# Supplementary Note: Antibody Fv mutations against an EfeO-type cupredoxin-like domain-containing protein

Target, the EfeO-type cupredoxin-like domain-containing protein from Bacteroidota: MACTSQKDSNKETQEAVHTATTQKVVIENMQFNPGQVTLMPGDTVLFINKDIVAHNVTEENKAWASPNLPANQEFKIKVDTSFNYFCSLHPVMKGKVIVEN

Starting antibody Fv, VH (H:) and VL (L:), each chain numbered sequentially: VH: DVQLQESGPSLVKPSQTLSLTCSVTGDSITKDLWSWIRKFPGNRLEYMGYVDPDGRTLYNPSLKSRISITRDTSKNQYYLDLNSVTTEDTATYYCANLNRDYWGQGTLVTVSA VL: DIVLTQSPATLSVTPGNSVSLSCRASQSVKNSLHWYQQKSHESPRLLIKFASERLSGIPSRFSGSGSGTDFTLSINSVETEDFGMYFCQQVWSDVLTFGGGTKLEIK

The two are predicted to dock like this:
Amino acid sequence: MACTSQKDSNKETQEAVHTATTQKVVIENMQFNPGQVTLMPGDTVLFINKDIVAHNVTEENKAWASPNLPANQEFKIKVDTSFNYFCSLHPVMKGKVIVEN
Amino acid sequence: DVQLQESGPSLVKPSQTLSLTCSVTGDSITKDLWSWIRKFPGNRLEYMGYVDPDGRTLYNPSLKSRISITRDTSKNQYYLDLNSVTTEDTATYYCANLNRDYWGQGTLVTVSA
Amino acid sequence: DIVLTQSPATLSVTPGNSVSLSCRASQSVKNSLHWYQQKSHESPRLLIKFASERLSGIPSRFSGSGSGTDFTLSINSVETEDFGMYFCQQVWSDVLTFGGGTKLEIK
Repeated sequence: MACTSQKDSNKETQEAVHTATTQKVVIENMQFNPGQVTLMPGDTVLFINKDIVAHNVTEENKAWASPNLPANQEFKIKVDTSFNYFCSLHPVMKGKVIVEN
Repeated sequence: DVQLQESGPSLVKPSQTLSLTCSVTGDSITKDLWSWIRKFPGNRLEYMGYVDPDGRTLYNPSLKSRISITRDTSKNQYYLDLNSVTTEDTATYYCANLNRDYWGQGTLVTVSA
Repeated sequence: DIVLTQSPATLSVTPGNSVSLSCRASQSVKNSLHWYQQKSHESPRLLIKFASERLSGIPSRFSGSGSGTDFTLSINSVETEDFGMYFCQQVWSDVLTFGGGTKLEIK
């Protein structure tokens, strides 16, 4: 019983593989859209700024931040743990990444 | 159905303050960006600035300390004050939400002695 | 400031012919450039976002192309309702700027 996939007998041999995915967050109308995404460790979030002003993605404790993103520019981040974030240029703009197994 | 409507004087004397109101119906000015733009004689457009959901502003540096954009969220209105005007400030003034392409009809303000 | 230079200043065209309007930026704005139409006594109307993304409800005869510093708005088979002013606008910088405009008029 050393495998993490072993819960119920034999059929879970097909369940262990997660192919990394990319989830998109569109920055538009002074919002992150969607405001919350749920994904698995190793997945990527792609932020794209569709507003006419610059925005950024700043971790809630400022442990890291994207560069300022002019209109139509992108920022990708591979995620292993959940975090909240905001735009430091417009702090009312908040979002959340939830990482689940 | 979102509508923006500018109101204010059509004539202002040099050295005075140009003051305009944008009345917004059908959407809340507490969300998104709300801007002022002007069109000079000769069809040149100038972006003047915006107010954001936090009430913060961004102004065109060419207007520097002359411009103020404020809002009254209880009336769903936002305002333009342009100080120390000259005849070069004669233009049609528009309020707008550029992200959603909402524009007022525009109001001509003439600066003349 | 990022200067946008539009040419020609005036473009006379017979309806049914195709035209191209030019916008050149003083520095790269990548694809952060919009196109507006403004008819007489109307407010501007957004046609194209981000160089080439036509808005819903804009006729397919309008198209945008280019990136960096050189941009083009193309109108295939101009119709009589297309006459008016056309402006480019850069949204790369927070200090938004517009081009000087091209007047499209009937020949």

Nothing here is measured in a laboratory: the structures are computed, and each effect is judged by how well a structure prediction model rates the interface.

## Round 1: H:R56M

The mutation replaces H:Arg56 in CDR-H2, whose side chain hydrogen-bonds to the backbone of target Leu89 and rests against target Pro91. The variant ranks worse than the starting design, which remains the working design. H:Met56 holds no steady contact with the target. A likely reason is that methionine, nonpolar and uncharged, cannot replace arginine's hydrogen bond.

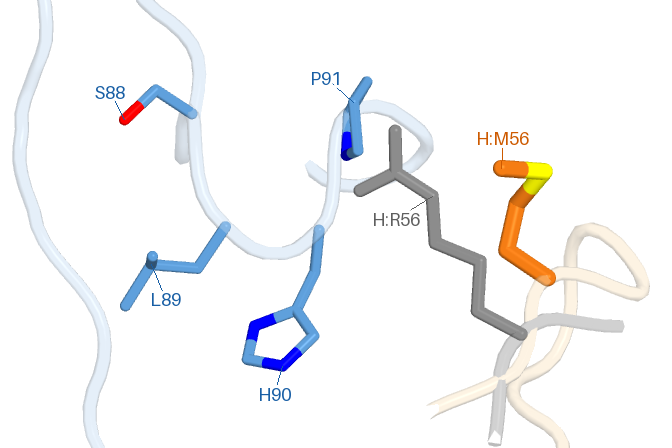
Close-up of H:R56M, with the old side chain gray, the new one orange and target residues Ser88, Leu89, His90 and Pro91 blue. These views use one predicted model apiece and draw its polar contacts as dashes; the text counts only contacts that most of the models share.

## Round 2: H:L33E

H:Leu33 in CDR-H1 sits against target Met30 and Val53, a greasy patch. Here it becomes glutamate. The variant is predicted to bind much more weakly, and the working design is unchanged. The model does not place this complex reliably, so no new contacts can be read. The large drop probably reflects a negative charge put where the target offers nonpolar side chains.

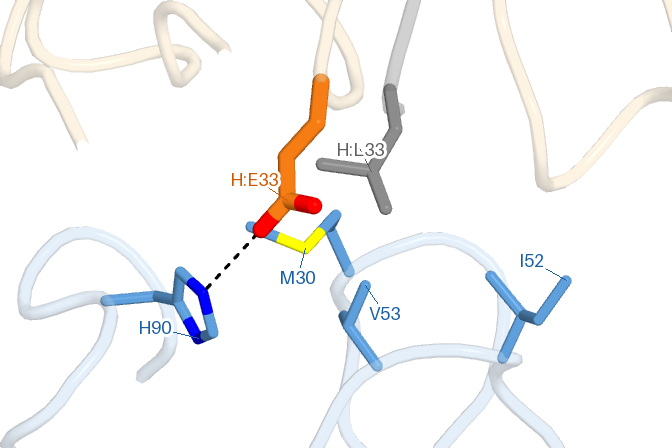
Close-up of H:L33E beside target residues Met30, Ile52, Val53 and His90.

## Round 3: H:R100K

This mutation exchanges one positively charged residue for another in CDR-H3, where H:Arg100 only grazes target Asn29. The two designs rank about level, and the arginine is kept. H:Lys100 grazes the same asparagine just as lightly. Preserved charge and a slight contact plausibly explain why so little changes.

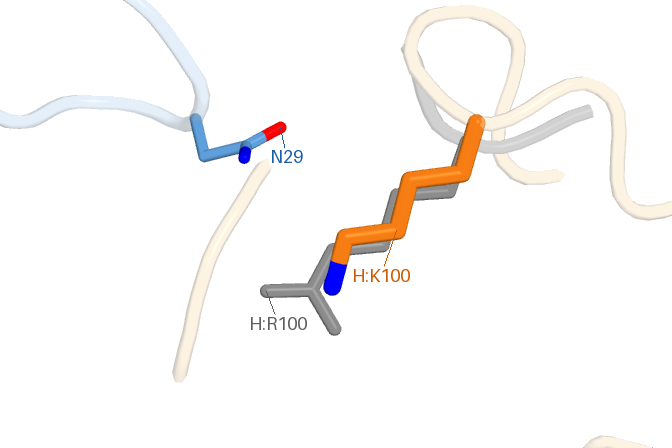
Close-up of H:R100K beside target Asn29.

## Round 4: H:D52N

H:Asp52 in CDR-H2 lies at the edge of target Met30 and His90, touching each only lightly. Asparagine is close to it in size but carries no charge. The variant ranks worse, so the aspartate stays. Its predicted pose is too uncertain to show what H:Asn52 does. Such light contacts do not fully explain the loss, though the missing negative charge near the histidine may contribute.

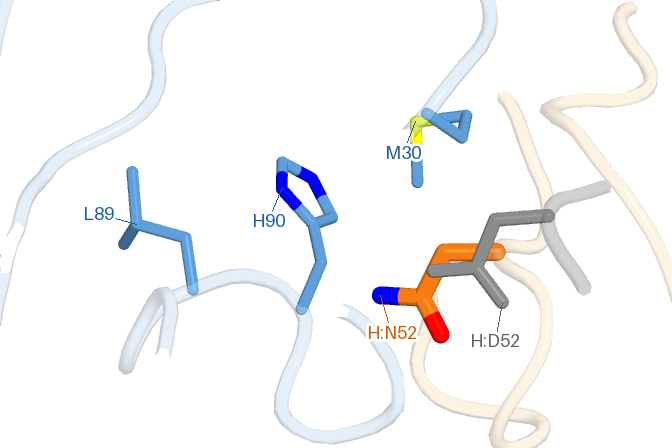
Close-up of H:D52N beside target residues Met30, Leu89 and His90.

## Round 5: H:D54I and H:N99Y

Two heavy-chain mutations arrive together. H:Asp54 in CDR-H2 leans on target Val92, while H:Asn99 in CDR-H3 hydrogen-bonds to target Asp51 and to the backbone of target Ile52. The pair is predicted to bind much more weakly and is not carried forward. No trustworthy pose is available for either new side chain. Tyrosine is much bulkier than asparagine and may not fit the same hydrogen-bonding site, but the round cannot divide the blame between the two mutations.

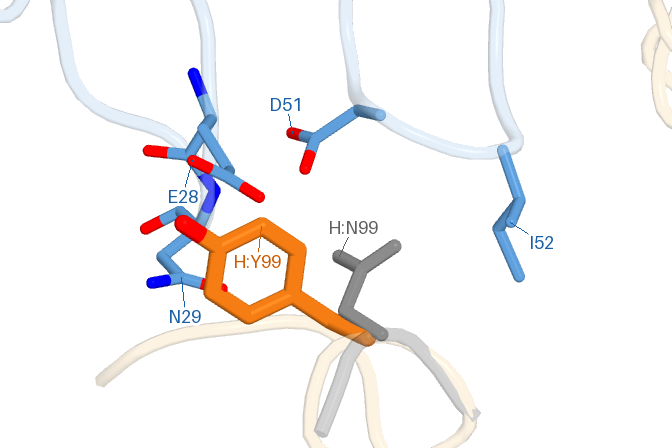
Close-up of H:N99Y, the variant laid onto the earlier design's pose, with target residues Glu28, Asn29, Asp51 and Ile52.

## Round 6: H:R56P

Position H:56 is tried again, this time with proline in place of the arginine that hydrogen-bonds to the Leu89 backbone and touches target Pro91. The result ranks worse than the working design, which keeps H:Arg56. The new contacts cannot be read with confidence. Like methionine in round 1, proline has no side-chain group to make the hydrogen bond, which is a reasonable common explanation.

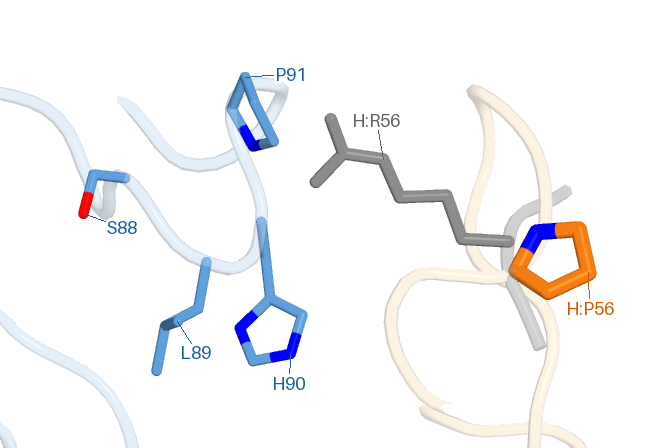
Close-up of H:R56P beside target residues Ser88, Leu89, His90 and Pro91.

## Round 7: H:D52L and L:D94S

One mutation falls on each chain. H:Asp52 lightly touches target Met30 and His90; L:Asp94 in CDR-L3 rests on target Val53 and hydrogen-bonds to the backbone of target Ala54. Together the mutations rank much worse, and neither enters the working design. The model gives no dependable pose for the double variant. Both remove a negative charge, which may matter, but their separate effects remain unknown.

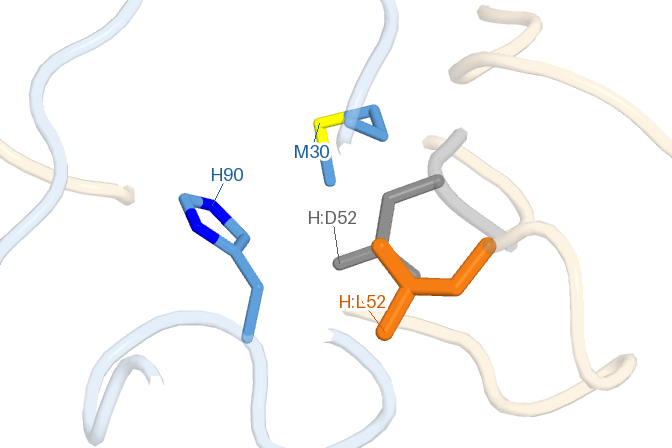
Close-up of H:D52L beside target residues Met30 and His90.

## Round 8: H:Y50R

H:Tyr50 in CDR-H2 lies against target Val53, and the mutation puts a long, charged arginine there. Predicted binding is essentially unchanged, and the tyrosine is retained. H:Arg50 still covers Val53. The nonpolar part of arginine's chain can probably stand in for the tyrosine ring at this contact.

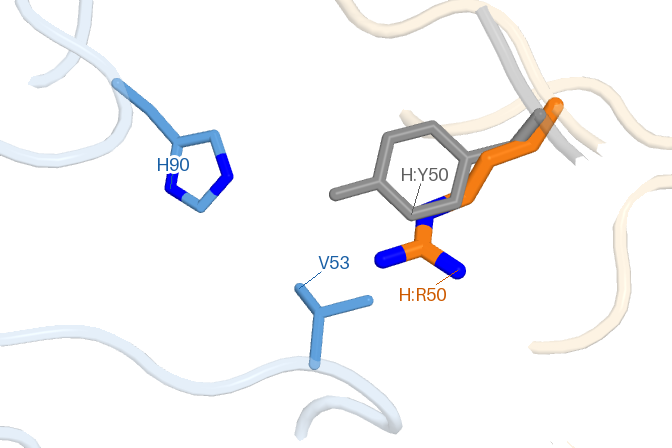
Close-up of H:Y50R beside target residues Val53 and His90.

## Round 9: L:F50Y

L:Phe50 in CDR-L2 nestles against target Lys50, Ala71 and Asn72. Tyrosine keeps the aromatic ring and adds a hydroxyl. The variant ranks worse, leaving the phenylalanine in place. L:Tyr50 keeps all those contacts and even gains a hydrogen bond to the Lys50 backbone, yet the neighboring salt bridge between L:Lys49 and target Glu28 disappears. That loss may outweigh the gain.

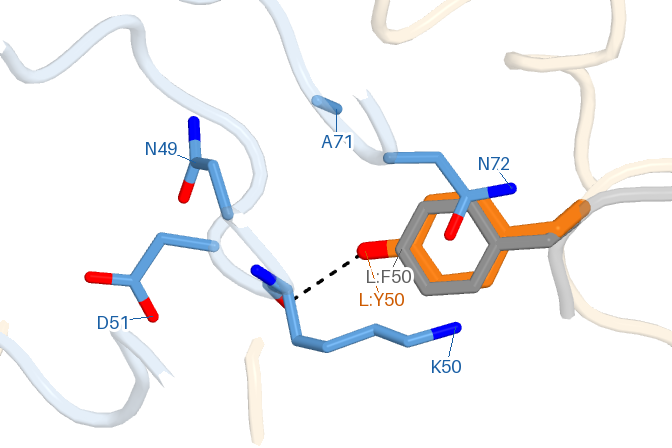
Close-up of L:F50Y beside target residues Asn49, Lys50, Asp51, Ala71 and Asn72.

## Round 10: L:S32A

L:Ser32 in CDR-L1 hydrogen-bonds to the backbone of target Ala71. Alanine is slightly smaller and cannot make that bond. The variant ranks better and becomes the working design. L:Ala32 makes only a faint contact with Ala71, so the contacts alone do not explain the gain. One possibility is that a small nonpolar side chain suits this spot beside an alanine better than a hydroxyl does.

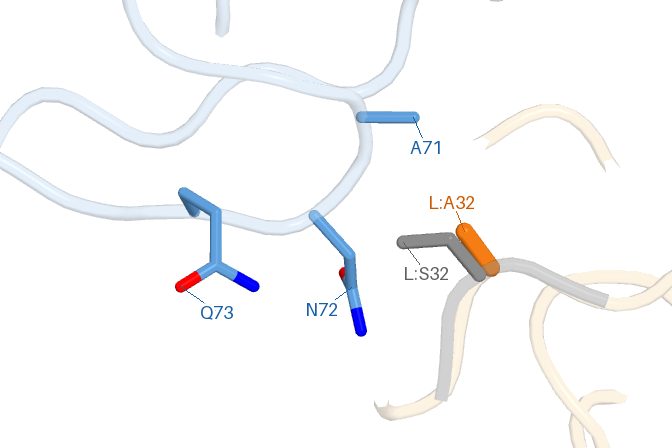
Close-up of L:S32A beside target residues Ala71, Asn72 and Gln73.

## Round 11: H:D52N and L:S93Y

H:D52N returns, now alongside a light-chain mutation. H:Asp52 still lightly touches target Met30 and His90, while L:Ser93 in CDR-L3 has no steady contact with the target. The pair is predicted to bind much more weakly, and the working design keeps both original residues. Its pose is unreliable. H:D52N alone ranked worse in round 4, so it may contribute here; whether the bulky tyrosine adds to the harm is not isolated.

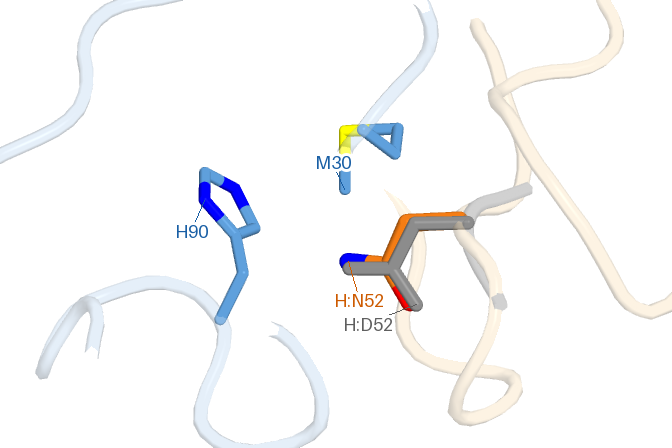
Close-up of H:D52N, the variant laid onto the earlier design's pose, with target residues Met30 and His90.

## Round 12: L:A32S and L:W92Q

This round restores serine at L:32, where alanine faintly touches target Ala71, and also replaces L:Trp92 in CDR-L3, which covers target Pro70 and Gln73. The double variant ranks worse, so L:Ala32 and L:Trp92 stay. L:Ser32 recovers its hydrogen bond to the Ala71 backbone, but L:Gln92 only skims Pro70 and Ala71. Losing the broad aromatic surface could plausibly hurt, although the serine may share responsibility, given round 10.

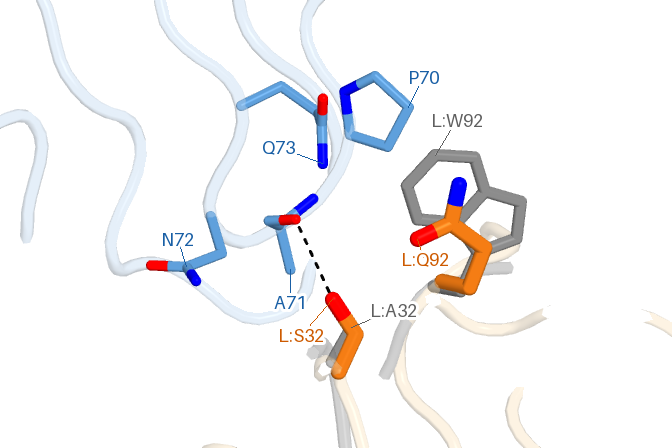
Close-up of L:W92Q and L:A32S beside target residues Pro70, Ala71, Asn72 and Gln73.

## Round 13: L:K30G and L:N31K

Adjacent CDR-L1 residues change together. L:Lys30 brushes target Gln73, and L:Asn31 brushes target Asn72. The outcome is a near tie, and neither mutation is adopted. L:Gly30 loses its slight contact, whereas L:Lys31 keeps a light touch on Asn72. Elsewhere H:Asn99 gains contact with target Asn29 as L:Val91 loses Ala71. The pair only relocates a positive charge by one position, which may be why the ranking barely moves.

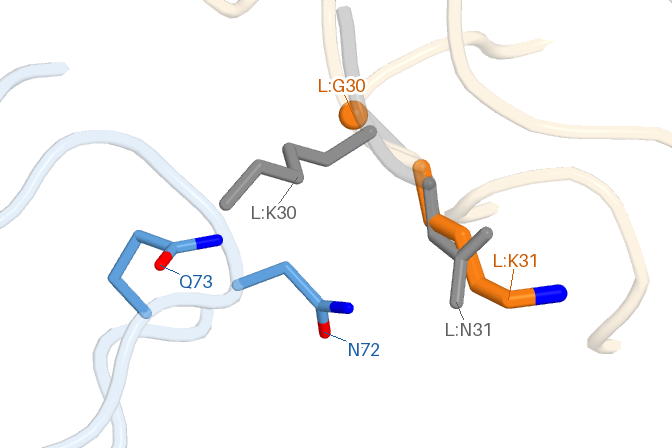
Close-up of L:N31K and L:K30G beside target residues Asn72 and Gln73.

## Round 14: H:P53D

H:Pro53 in CDR-H2 sits on target Met30. The mutation gives this position a negative charge. It ranks worse, and the proline remains. The antibody settles in a different pose, in which H:Asp53 forms a salt bridge with target Lys50 and a hydrogen bond with target Asn72. These new polar contacts evidently do not make up for the original arrangement; aspartate is probably a poor partner for Met30.

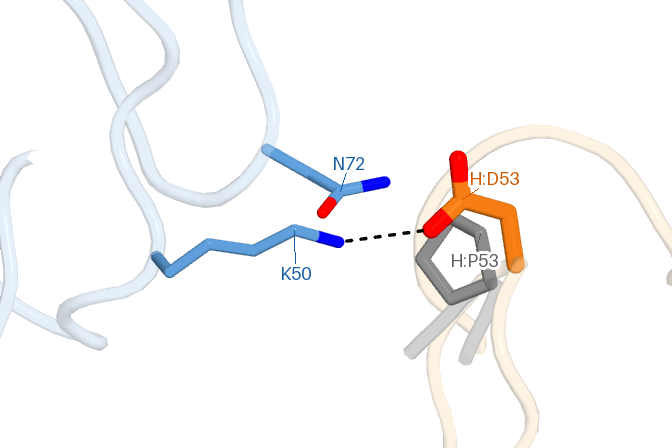
Close-up of H:P53D, the old binder laid onto the new pose, with target residues Lys50 and Asn72.

## Round 15: H:D32R

H:Asp32 in CDR-H1 touches target Asn29 but lies near target Asp51, which carries the same negative charge. Arginine reverses the charge on the antibody side. The variant ranks better and is carried forward as the working design. H:Arg32 hydrogen-bonds to the Asn29 backbone, and H:Asp52 and H:Asp54 now rest on target His90. Relief of the repulsion near Asp51 is a likely contributor.

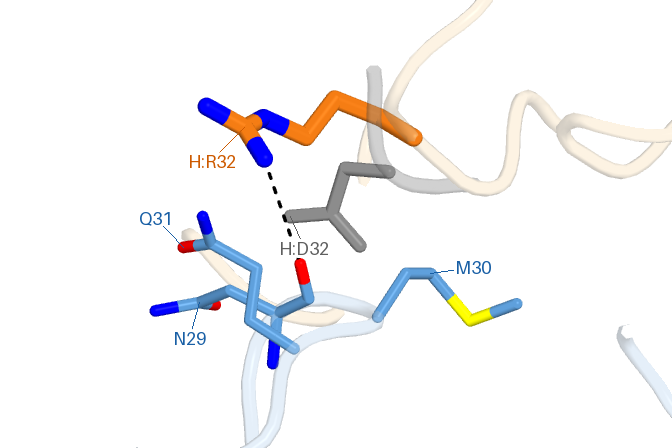
Close-up of H:D32R beside target residues Asn29, Met30 and Gln31.

## Round 16: L:N31S and L:L96F

Two light-chain mutations are combined. L:Asn31 in CDR-L1 hydrogen-bonds to target Asn72, and L:Leu96 in CDR-L3 lightly touches target Ile52. The double variant is predicted to bind more tightly, and both mutations join the working design. L:Ser31 only grazes Asn72, while L:Phe96 lies firmly on Ile52. H:Leu33 also reaches Ile52, and H:Asn97 hydrogen-bonds to target Asn29, though H:Asp54 and L:Asp94 lose contacts. The larger aromatic surface on Ile52 is a plausible source of the gain, but the two mutations are not separated.

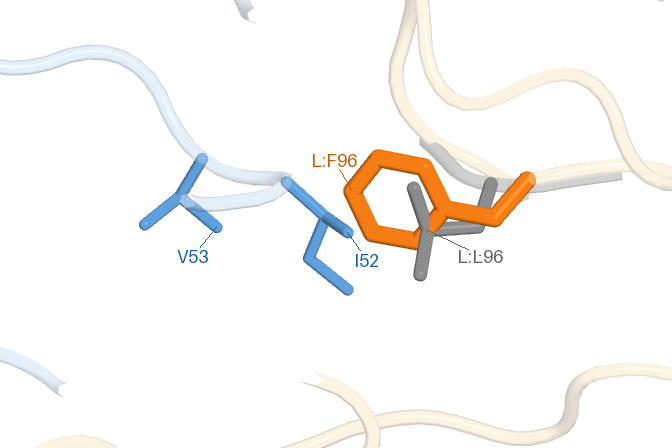
Close-up of L:L96F beside target residues Ile52 and Val53.

## The final design

The round 16 variant is the best overall. It carries H:D32R, L:N31S, L:S32A and L:L96F, and ranks far better than the starting design, with moderate confidence in its predicted interface.

Final antibody Fv: VH: DVQLQESGPSLVKPSQTLSLTCSVTGDSITKRLWSWIRKFPGNRLEYMGYVDPDGRTLYNPSLKSRISITRDTSKNQYYLDLNSVTTEDTATYYCANLNRDYWGQGTLVTVSA VL: DIVLTQSPATLSVTPGNSVSLSCRASQSVKSALHWYQQKSHESPRLLIKFASERLSGIPSRFSGSGSGTDFTLSINSVETEDFGMYFCQQVWSDVFTFGGGTKLEIK

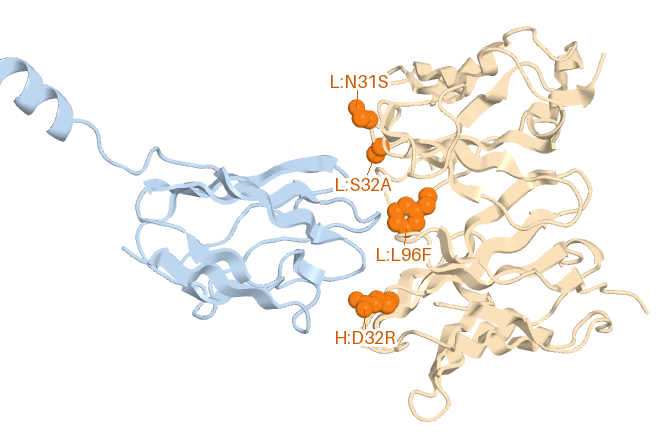
The whole final complex, with the target pale blue, the antibody pale orange and the side chains that differ from the start shown as orange spheres.

## What this target wants from a binder

The predictions favor a nonpolar core over target Met30, Ile52 and Val53. H:Leu33 serves it well, and glutamate there is strongly disfavored. H:Pro53 is preferred to aspartate, even though the aspartate finds polar partners. L:Phe96 looks useful on Ile52, with the caveat that it arrived together with L:N31S. H:50 is more forgiving, since tyrosine and arginine both cover Val53.

Around this core, charge needs care. Near target Asp51, arginine at H:32 is favored over aspartate. H:Arg56 should keep its hydrogen bond to the Leu89 backbone, as neither methionine nor proline replaces it. An acid at H:52 is favored near His90: asparagine alone ranks worse, and the combinations that remove the acid do too. At H:100, lysine and arginine appear interchangeable.

On the light chain, L:50 favors phenylalanine over tyrosine, and L:32 favors alanine over serine despite the lost hydrogen bond. An aromatic residue at L:92 seems worth keeping over Pro70 and Gln73, though its replacement was tested only alongside another mutation. The same doubt covers H:Asp54, H:Asn99 and L:Asp94. The salt bridges from L:Lys49 to Glu28 and from L:Glu53 to Lys50 persist in the final model, but neither lysine nor glutamate was itself varied. Overall, the predictions advise against placing acids on the nonpolar patch or beside Asp51, and against assuming that an added hydrogen bond improves the interface.